The starting design is a 75-residue helical minibinder set against a DUF86 domain-containing protein from Chloroflexota.

Target: MVIDKSALRARFERLEQCARWVREALAGVDEQAYLKDLLLQAAIERNLQIISQIVLDVGTHIIAEQGWEGPEIYEEVVEILGRHGAISQSLARRLRGMAGFRNVLVHEYLKIDPRIVYEVATQRLDDYLQFAREIAEWMERAEG

Starting design: SFEPKLALAGRLLNIASNAATYFALHTDSDEGFRRVQAKHDRIHELYEEFKATGDERYFEELLYEFVELRRLVSQ

Folding the sequences together gives this model.
Amino acid sequence: MVIDKSALRARFERLEQCARWVREALAGVDEQAYLKDLLLQAAIERNLQIISQIVLDVGTHIIAEQGWEGPEIYEEVVEILGRHGAISQSLARRLRGMAGFRNVLVHEYLKIDPRIVYEVATQRLDDYLQFAREIAEWMERAEG
Amino acid sequence: SFEPKLALAGRLLNIASNAATYFALHTDSDEGFRRVQAKHDRIHELYEEFKATGDERYFEELLYEFVELRRLVSQ
């Protein structure tokens, strides 16, 4: 396996930076306050979009480098990673549940429910951070 | 006519997409996840076909599939 570890590390550092920003921005902000703050909603949505895209980019890169079957949609990326043991099956299942979230976030004419965004930002963010950890651990195993 | 029905179909697709997203985040069932995703994907496909063709049969089927999706996510 030949993956540019410095490029991967840089992507995960950005993911962690975005996640940290989301946590700090929502500190002390309950759901009702979030629902009334359209500027904050836009900022949180943008950061979650960046985080989700990093997961997709890293996942598709690994799949291509390993010669595994190519995905057609975002939900397939994490499923393929789970099937091949790059991430645990339980994590793949949890991230699979967020595929619809990312798809609505980026959709040209759909509007994400801000209550779903608040839940992902306050309760599900660790799944994205766990992705980075499990990929790093998988890479160490593959190298020996 | 076409434009009011397309606007309604778009609103139903948006509701369906958010409902399917919420369901996917909370379900532990692989079967439930797959069934809800399939219904959402079908609703999206029907929306695009109705938008592209104006054929009201796609709109009528979209209404049916939306009711089925609501039933599935309520179980």
């Amino acid at each position: 396996m030949v993956i540019d570890k410095s490029a991967l590390r840089a992507r995960f550092e950005r993911l962690e930076q975005c996640a940290r920003w989301v946590r700090e921005a929502l500190a002390g902000v309950d759901e009702q306050a979030y629902l009334k703050d359209l500027l904050l909603q836009a900022a949180i949505e943008r950061n979650l979009q960046i985080i989700s895209q990093i997961v997709l980019d890293v996942g598709t890169h690994i799949i291509a480098e390993q010669g595994w079957e190519g995905p057609e949609i975002y939900e397939e990326v994490v499923e393929i990673l789970g099937r091949h043991g790059a991430i645990s099956q339980s994590l793949a299942r949890r991230l699979r549940g967020m595929a619809g979230f990312r798809n609505v976030l980026v959709h040209e004419y759909l509007k994400i429910d801000p209550r779903i965004v608040y839940e992902v930002a306050t309760q599900r963010l660790d799944d994205y951070l766990q992705f980075a950890r499990e990929i790093a651990e998988w890479m160490e195993r593959a190298e020996g | 006519s076409f434009e009011p029905k397309l606007a309604l179909a778009g609103r139903l697709l948006n509701i369906a997409s958010n409902a399917a997203t919420y369901f996917a985040l909370h379900t532990d069932s692989d079967e439930g996840f797959r069934r809800v995703q399939a219904k959402h994907d079908r609703i999206h496909e029907l929306y695009e076909e109705f938008k592209a063709t104006g054929d009201e049969r796609y709109f009528e089927e979209l209404l049916y599939e939306f009711v089925e999706l609501r039933r599935l996510v309520s179980q």

The binder's first helix runs from the target's L110–D113 loop, past F101 and I116, to E119 and R124. Its second helix meets the target's R93, R96 and Y109. All structures and outcomes here are computational predictions, with no experimental measurement behind them. Each step edits the reference, which is the best binder so far and initially the starting design.

## Step 1: L25H/H26R

Binder L25 rests against target R124 and hydrogen-bonds to it through its backbone, while H26 hydrogen-bonds to target E119. What happens with histidine and arginine here?

Prediction: The variant ranks far lower and has no reliable pose. Losing a nonpolar side chain, or adding positive charge near the target arginine, could be responsible.

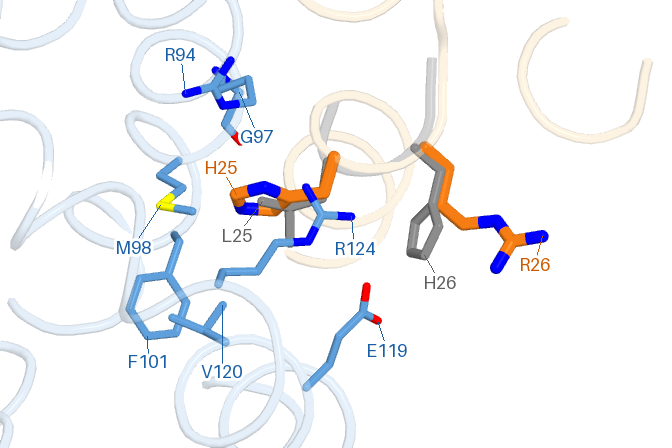
L25H/H26R overlaid on the reference pose near target E119 and R124, with old side chains gray, new ones orange and target residues blue. In every panel, a dashed line is a polar contact in that particular model; the description keeps to bonds found in a majority of the models.

## Step 2: S29D/Q37R

Binder S29, in a loop, grazes target R96, and Q37, in the second helix, grazes target E75. Does giving each a charge opposite to its neighbor's matter?

Prediction: The ranking is essentially unchanged, so the reference stays. R37 leans on E75, but D29 remains peripheral and neither forms a salt bridge.

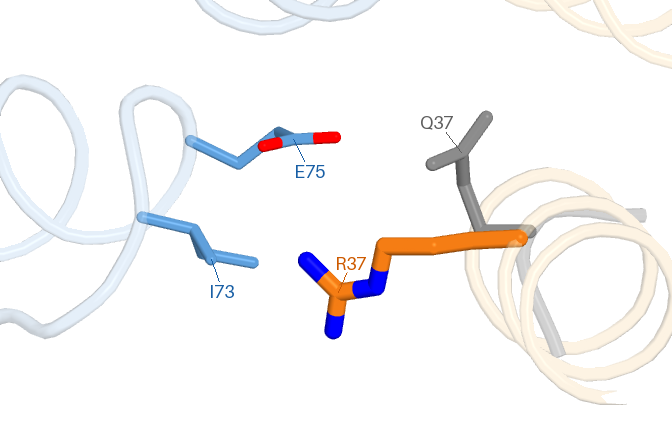
Q37R beside target I73 and E75.

## Step 3: L25E/H44W

Binder L25 lies against target R124, and H44 brushes target H107 and Y109. How do an acid and a large aromatic ring fare?

Prediction: The pair is predicted to impair binding severely, and no dependable pose emerges. Glutamate might in principle pair with R124, but it removes leucine's nonpolar surface. The tryptophan could also be at fault.

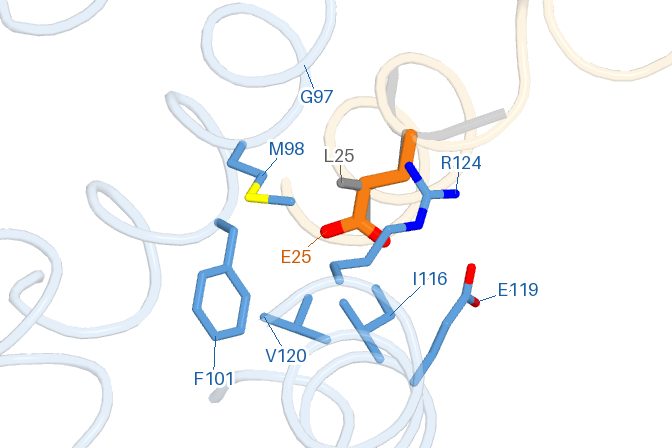
L25E overlaid on the reference pose near target M98, V120 and R124.

## Step 4: A24K/L25E

The same glutamate now accompanies a lysine at binder A24, which lightly contacts target G97. What does this combination do?

Prediction: It comes out far behind, again without a reliable pose. Replacing L25 is common to all the steps that have lost the pose so far, suggesting a need for nonpolar packing there, although it is never edited alone.

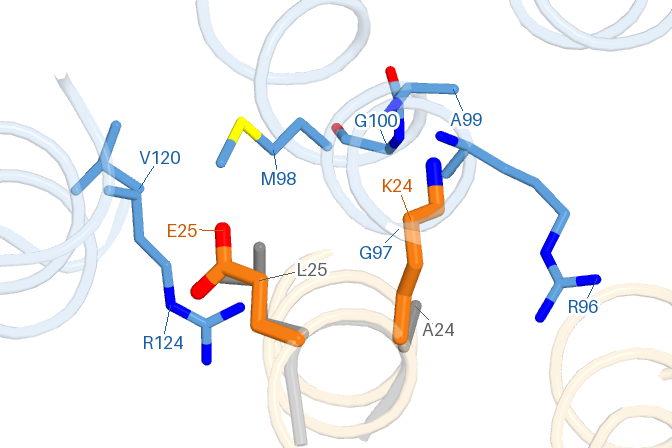
A24K/L25E overlaid on the reference pose near target R96, G97 and R124.

## Step 5: T21V/Y22H

Binder T21 sits against target F101 and I116, and Y22 also meets I116. What follows from swapping threonine's hydroxyl for a methyl group and shrinking the neighboring ring?

Prediction: The edits are predicted to improve binding, and this variant becomes the reference. V21 keeps both contacts and adds target G100, while H22 only skims I116. Valine plausibly suits this nonpolar patch better, though the histidine may contribute too.

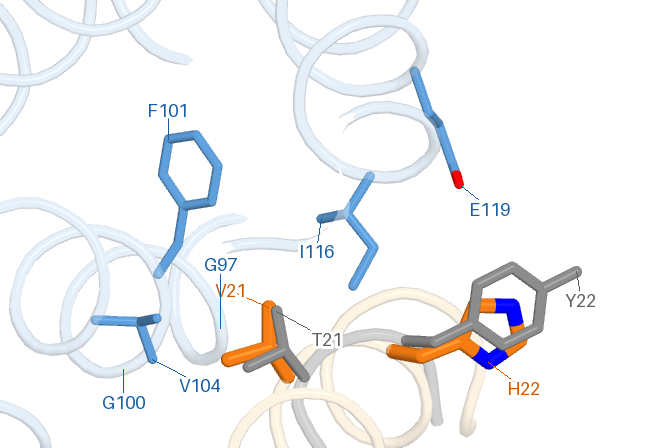
T21V/Y22H near target G100, F101 and I116.

## Step 6: G10L/S17A

Binder G10 has no lasting target contact, and S17 grazes target V104 and L110. What is the effect of making both more hydrophobic?

Prediction: This pair ranks higher and is carried forward into the reference. L10 reaches target Y109, while A17 keeps the same light contacts. Elsewhere, binder A24 settles against target R96, and F33 against E75. The added packing may help, as may the greater helix propensity of both new residues.

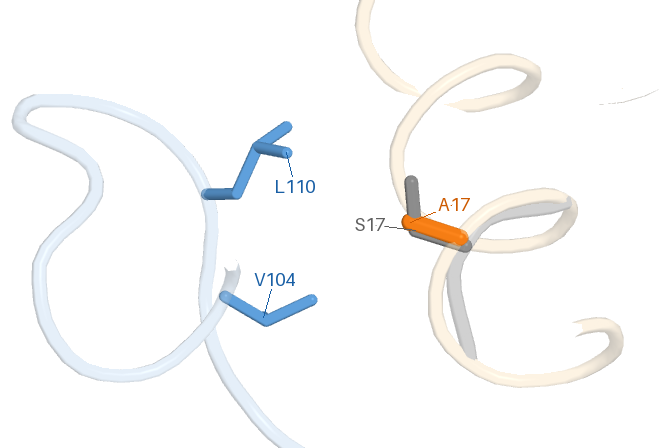
S17A beside target V104 and L110.

## Step 7: D30W/Q37K

Binder D30 forms salt bridges with target R93 and R96, and Q37 now rests on target E75. How do tryptophan and lysine compare?

Prediction: They are computed to be strongly unfavorable. W30 lies against target E79 and R96, and K37 meets target I73 and forms a salt bridge with E75. These gains apparently cannot replace aspartate's pairing with the arginines.

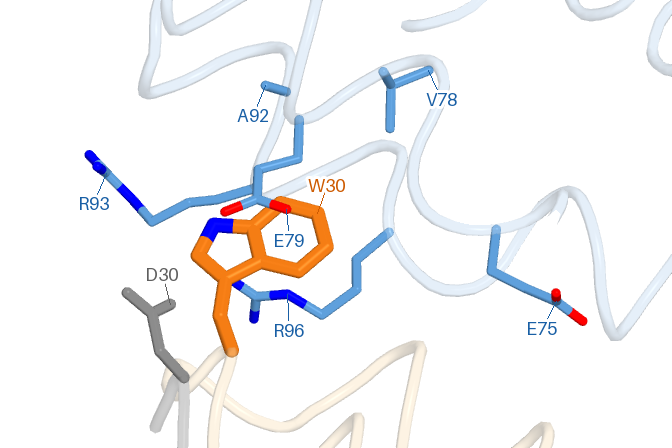
D30W near target E79, R93 and R96.

## Step 8: L13H/N14T

Binder L13 and N14 both lie against target L110, and N14 hydrogen-bonds to the backbone of target K111. What do histidine and threonine make of this loop?

Prediction: The variant comes out behind. H13 still contacts L110, but T14 loses the hydrogen bond and only brushes the loop. The missing bond is a likely cost, and a more polar residue against L110 may be another.

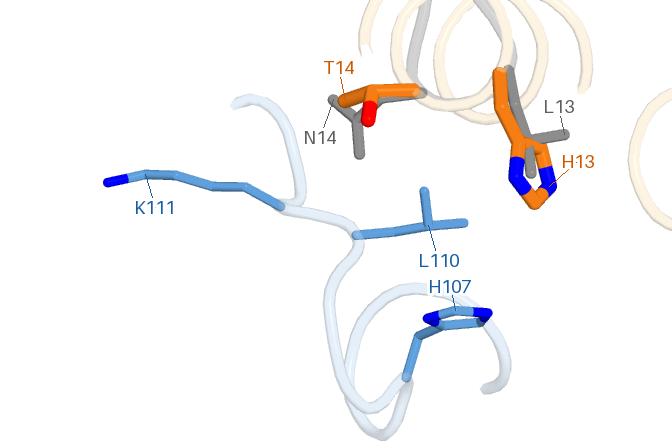
L13H/N14T near target H107, L110 and K111.

## Step 9: D30Q/F33V

Binder D30 pairs with target R93 and R96, while F33 covers target E75 and R96. What happens with a neutral amide and a smaller hydrophobic side chain?

Prediction: The edits are predicted to destabilize the complex. Q30 hydrogen-bonds to R96 and contacts target E79, but the salt bridges are gone. V33 keeps phenylalanine's partners. As in step 7, the lost charge is a plausible cause, though valine's smaller surface could matter.

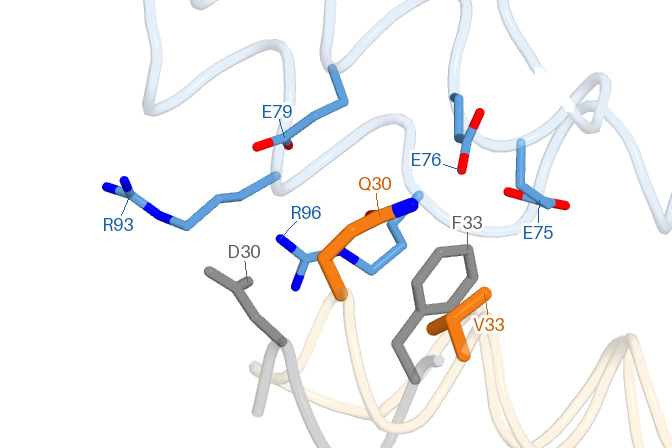
D30Q/F33V near target E75, E79, R93 and R96.

## Step 10: L13I/D28N

Binder L13 contacts target L110, and the loop residue D28 skims target R93 and R96. Does the interface notice a leucine isomer and the removal of a charge?

Prediction: The variant ranks about level with the reference, which is retained. I13 still meets L110, and N28 grazes R96. This aspartate forms no salt bridge, which may be why its charge seems dispensable.

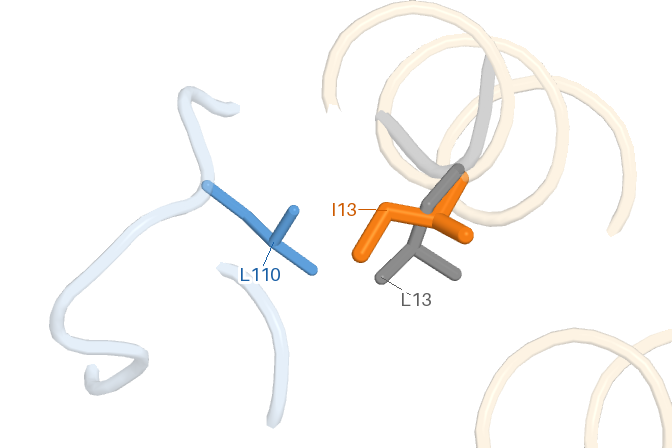
L13I beside target L110.

## Step 11: N14K/K51Q

Binder N14 hydrogen-bonds to the backbone of target K111, and K51 brushes target Y109. What comes of placing a lysine at the first site and removing one from the second?

Prediction: Binding is predicted to be greatly impaired. K14 stays against target L110 but lacks the hydrogen bond, and Q51 has no persistent contact. Since K51 contributed little contact, losing the asparagine is the likelier cause.

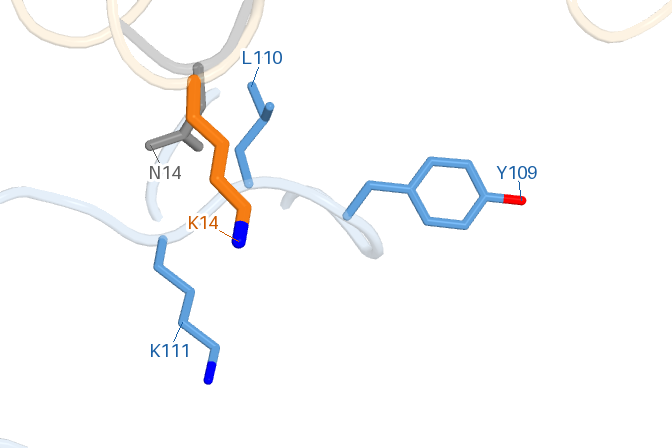
N14K near target Y109, L110 and K111.

## Step 12: A24H/H44Q

Binder A24 rests on target R96, and H44 grazes target H107. How does the design respond to histidine and glutamine here?

Prediction: There is no clear change in rank, and the reference stands. H24 contacts target G97 instead, and Q44 remains marginal. Binder L25 gains target M98 and V120, while binder T27 loses its backbone hydrogen bond to R96, so gains and losses may cancel.

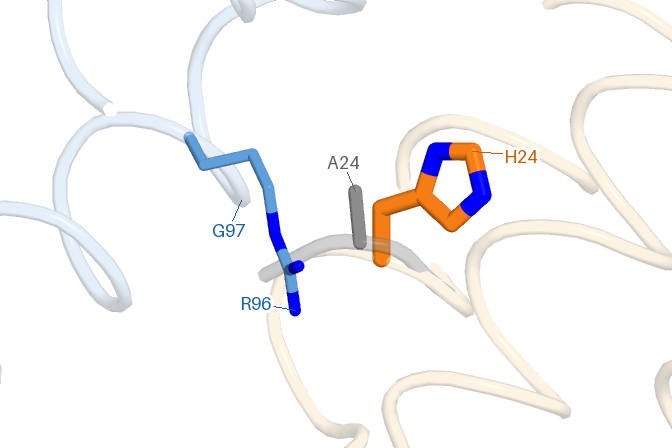
A24H beside target R96 and G97.

## Step 13: V21T/D28E

Binder V21 nestles against target G100, F101 and I116, while D28 sits loosely by target R93 and R96. What does restoring threonine and lengthening the acid do?

Prediction: This variant ranks lower. T21 loses the G100 contact, and E28 only skims R96. Although the glutamate cannot be excluded as a cause, the result mirrors step 5 and supports a preference for valine at binder position 21.

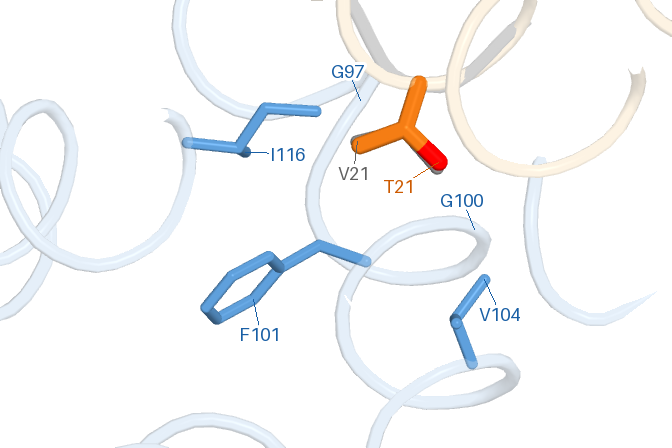
V21T near target G100, F101 and I116.

## Step 14: N14Q/D41Q

Binder N14 contacts target L110 and bonds to the K111 backbone, and D41 grazes target I73. How does glutamine serve at both sites?

Prediction: The pair comes out far behind. Q41 gains firmer contact with I73, but Q14 makes no hydrogen bond and only brushes the loop. Threonine, lysine and glutamine all lose that bond, suggesting that it depends on asparagine's particular reach.

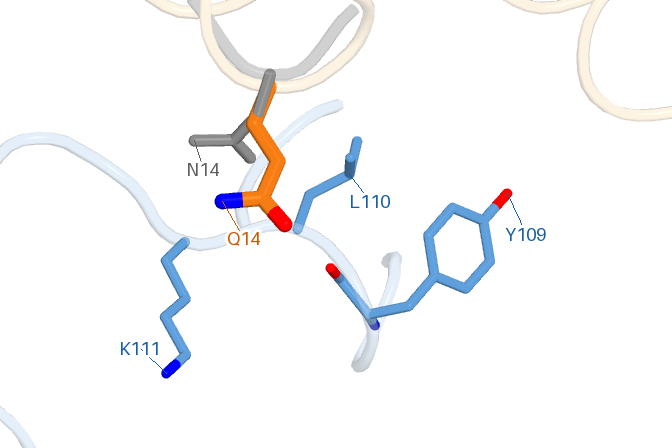
N14Q near target Y109, L110 and K111.

## Step 15: N18D/D30V

Binder N18 hydrogen-bonds to the backbone of target K111 and D113 and lies against I112, D113 and I116. Binder D30 pairs with target R93 and R96. What results from aspartate and valine, respectively?

Prediction: The edits are computed to be highly unfavorable, leaving no trustworthy pose. Aspartate lacks asparagine's hydrogen-bond donor and would bring negative charge near D113, while valine cannot form salt bridges. Either change could account for the result.

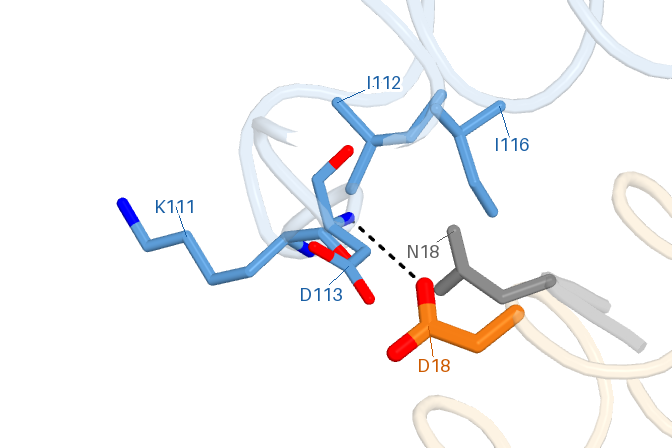
N18D near target K111, I112, D113 and I116.

## Step 16: N18Y/E48M

Binder N18 bonds to the backbone of the target's K111–D113 stretch, whereas E48 has no steady partner in this reference. What do tyrosine and methionine bring?

Prediction: The variant ranks far lower. Y18 nevertheless keeps hydrogen bonds to the same residues and adds contact with target V104, and M48 grazes target Y109. The contacts do not readily explain the drop, though binder D41 now approaches the similarly charged target E75.

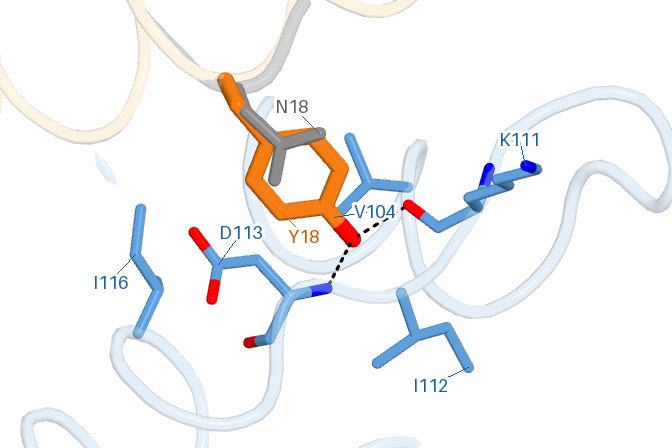
N18Y near target V104, K111, D113 and I116.

## Step 17: A17V/S29R

Binder A17 lightly contacts target V104 and L110, and S29 skims target R96. What is the effect of enlarging both?

Prediction: The pair is predicted to impair binding. V17 presses on V104 and R29 stays peripheral, while binder A24 and T27 lose their contacts with R96. Valine may crowd the helix, or the arginine may repel R96.

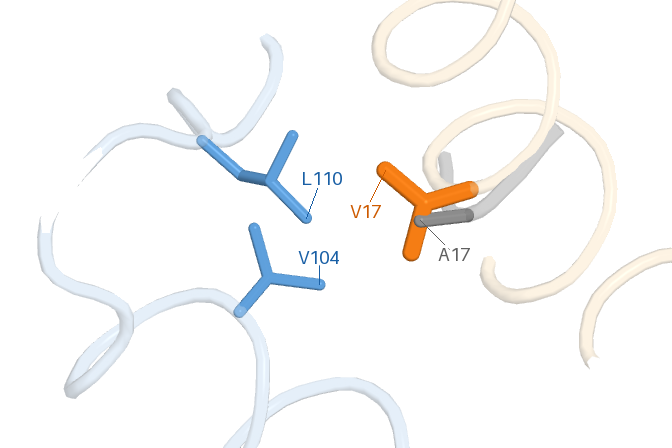
A17V beside target V104 and L110.

## What the target wants

The best design overall is the reference from step 6, carrying G10L/S17A/T21V/Y22H. It ranks far higher than the starting design and has a confidently predicted interface.

Final design: SFEPKLALALRLLNIAANAAVHFALHTDSDEGFRRVQAKHDRIHELYEEFKATGDERYFEELLYEFVELRRLVSQ

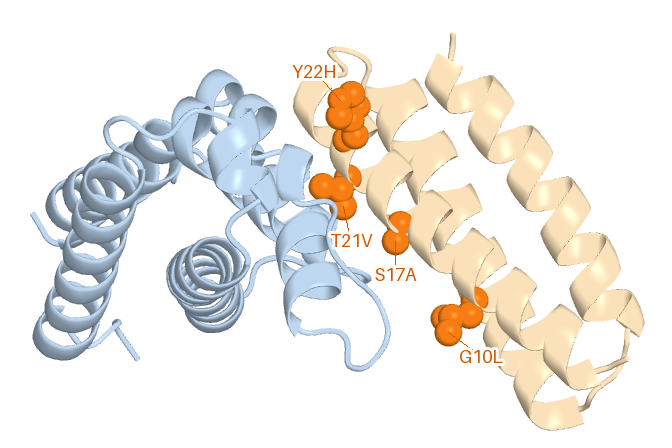
The final complex, with the target pale blue, the binder pale orange and side chains that differ from the start as orange spheres.

The predictions favor a first helix with nonpolar side chains along its contact face: L10 against target Y109, leucine or isoleucine at position 13 against target L110, a small A17 near target V104, V21 against target G100, F101 and I116, and L25 by target R124. Between these, they favor binder N14 and N18, whose short amides hydrogen-bond to the backbone of the target's K111–D113 loop.

On the second helix, they favor an acidic D30 facing target R93 and R96, with F33 alongside. Binder H26 also hydrogen-bonds to target E119, and binder R34 pairs with target E79, though their individual worth is untested. Binder positions 24, 28, 29, 37 and 44 accept some substitutions with little predicted effect.

Because every step combines edits, these preferences for single positions are inferences. The predictions argue against polar or charged replacements for L25, removing the charge of D30, and exchanging either asparagine, even for a close relative or a residue that makes more contact.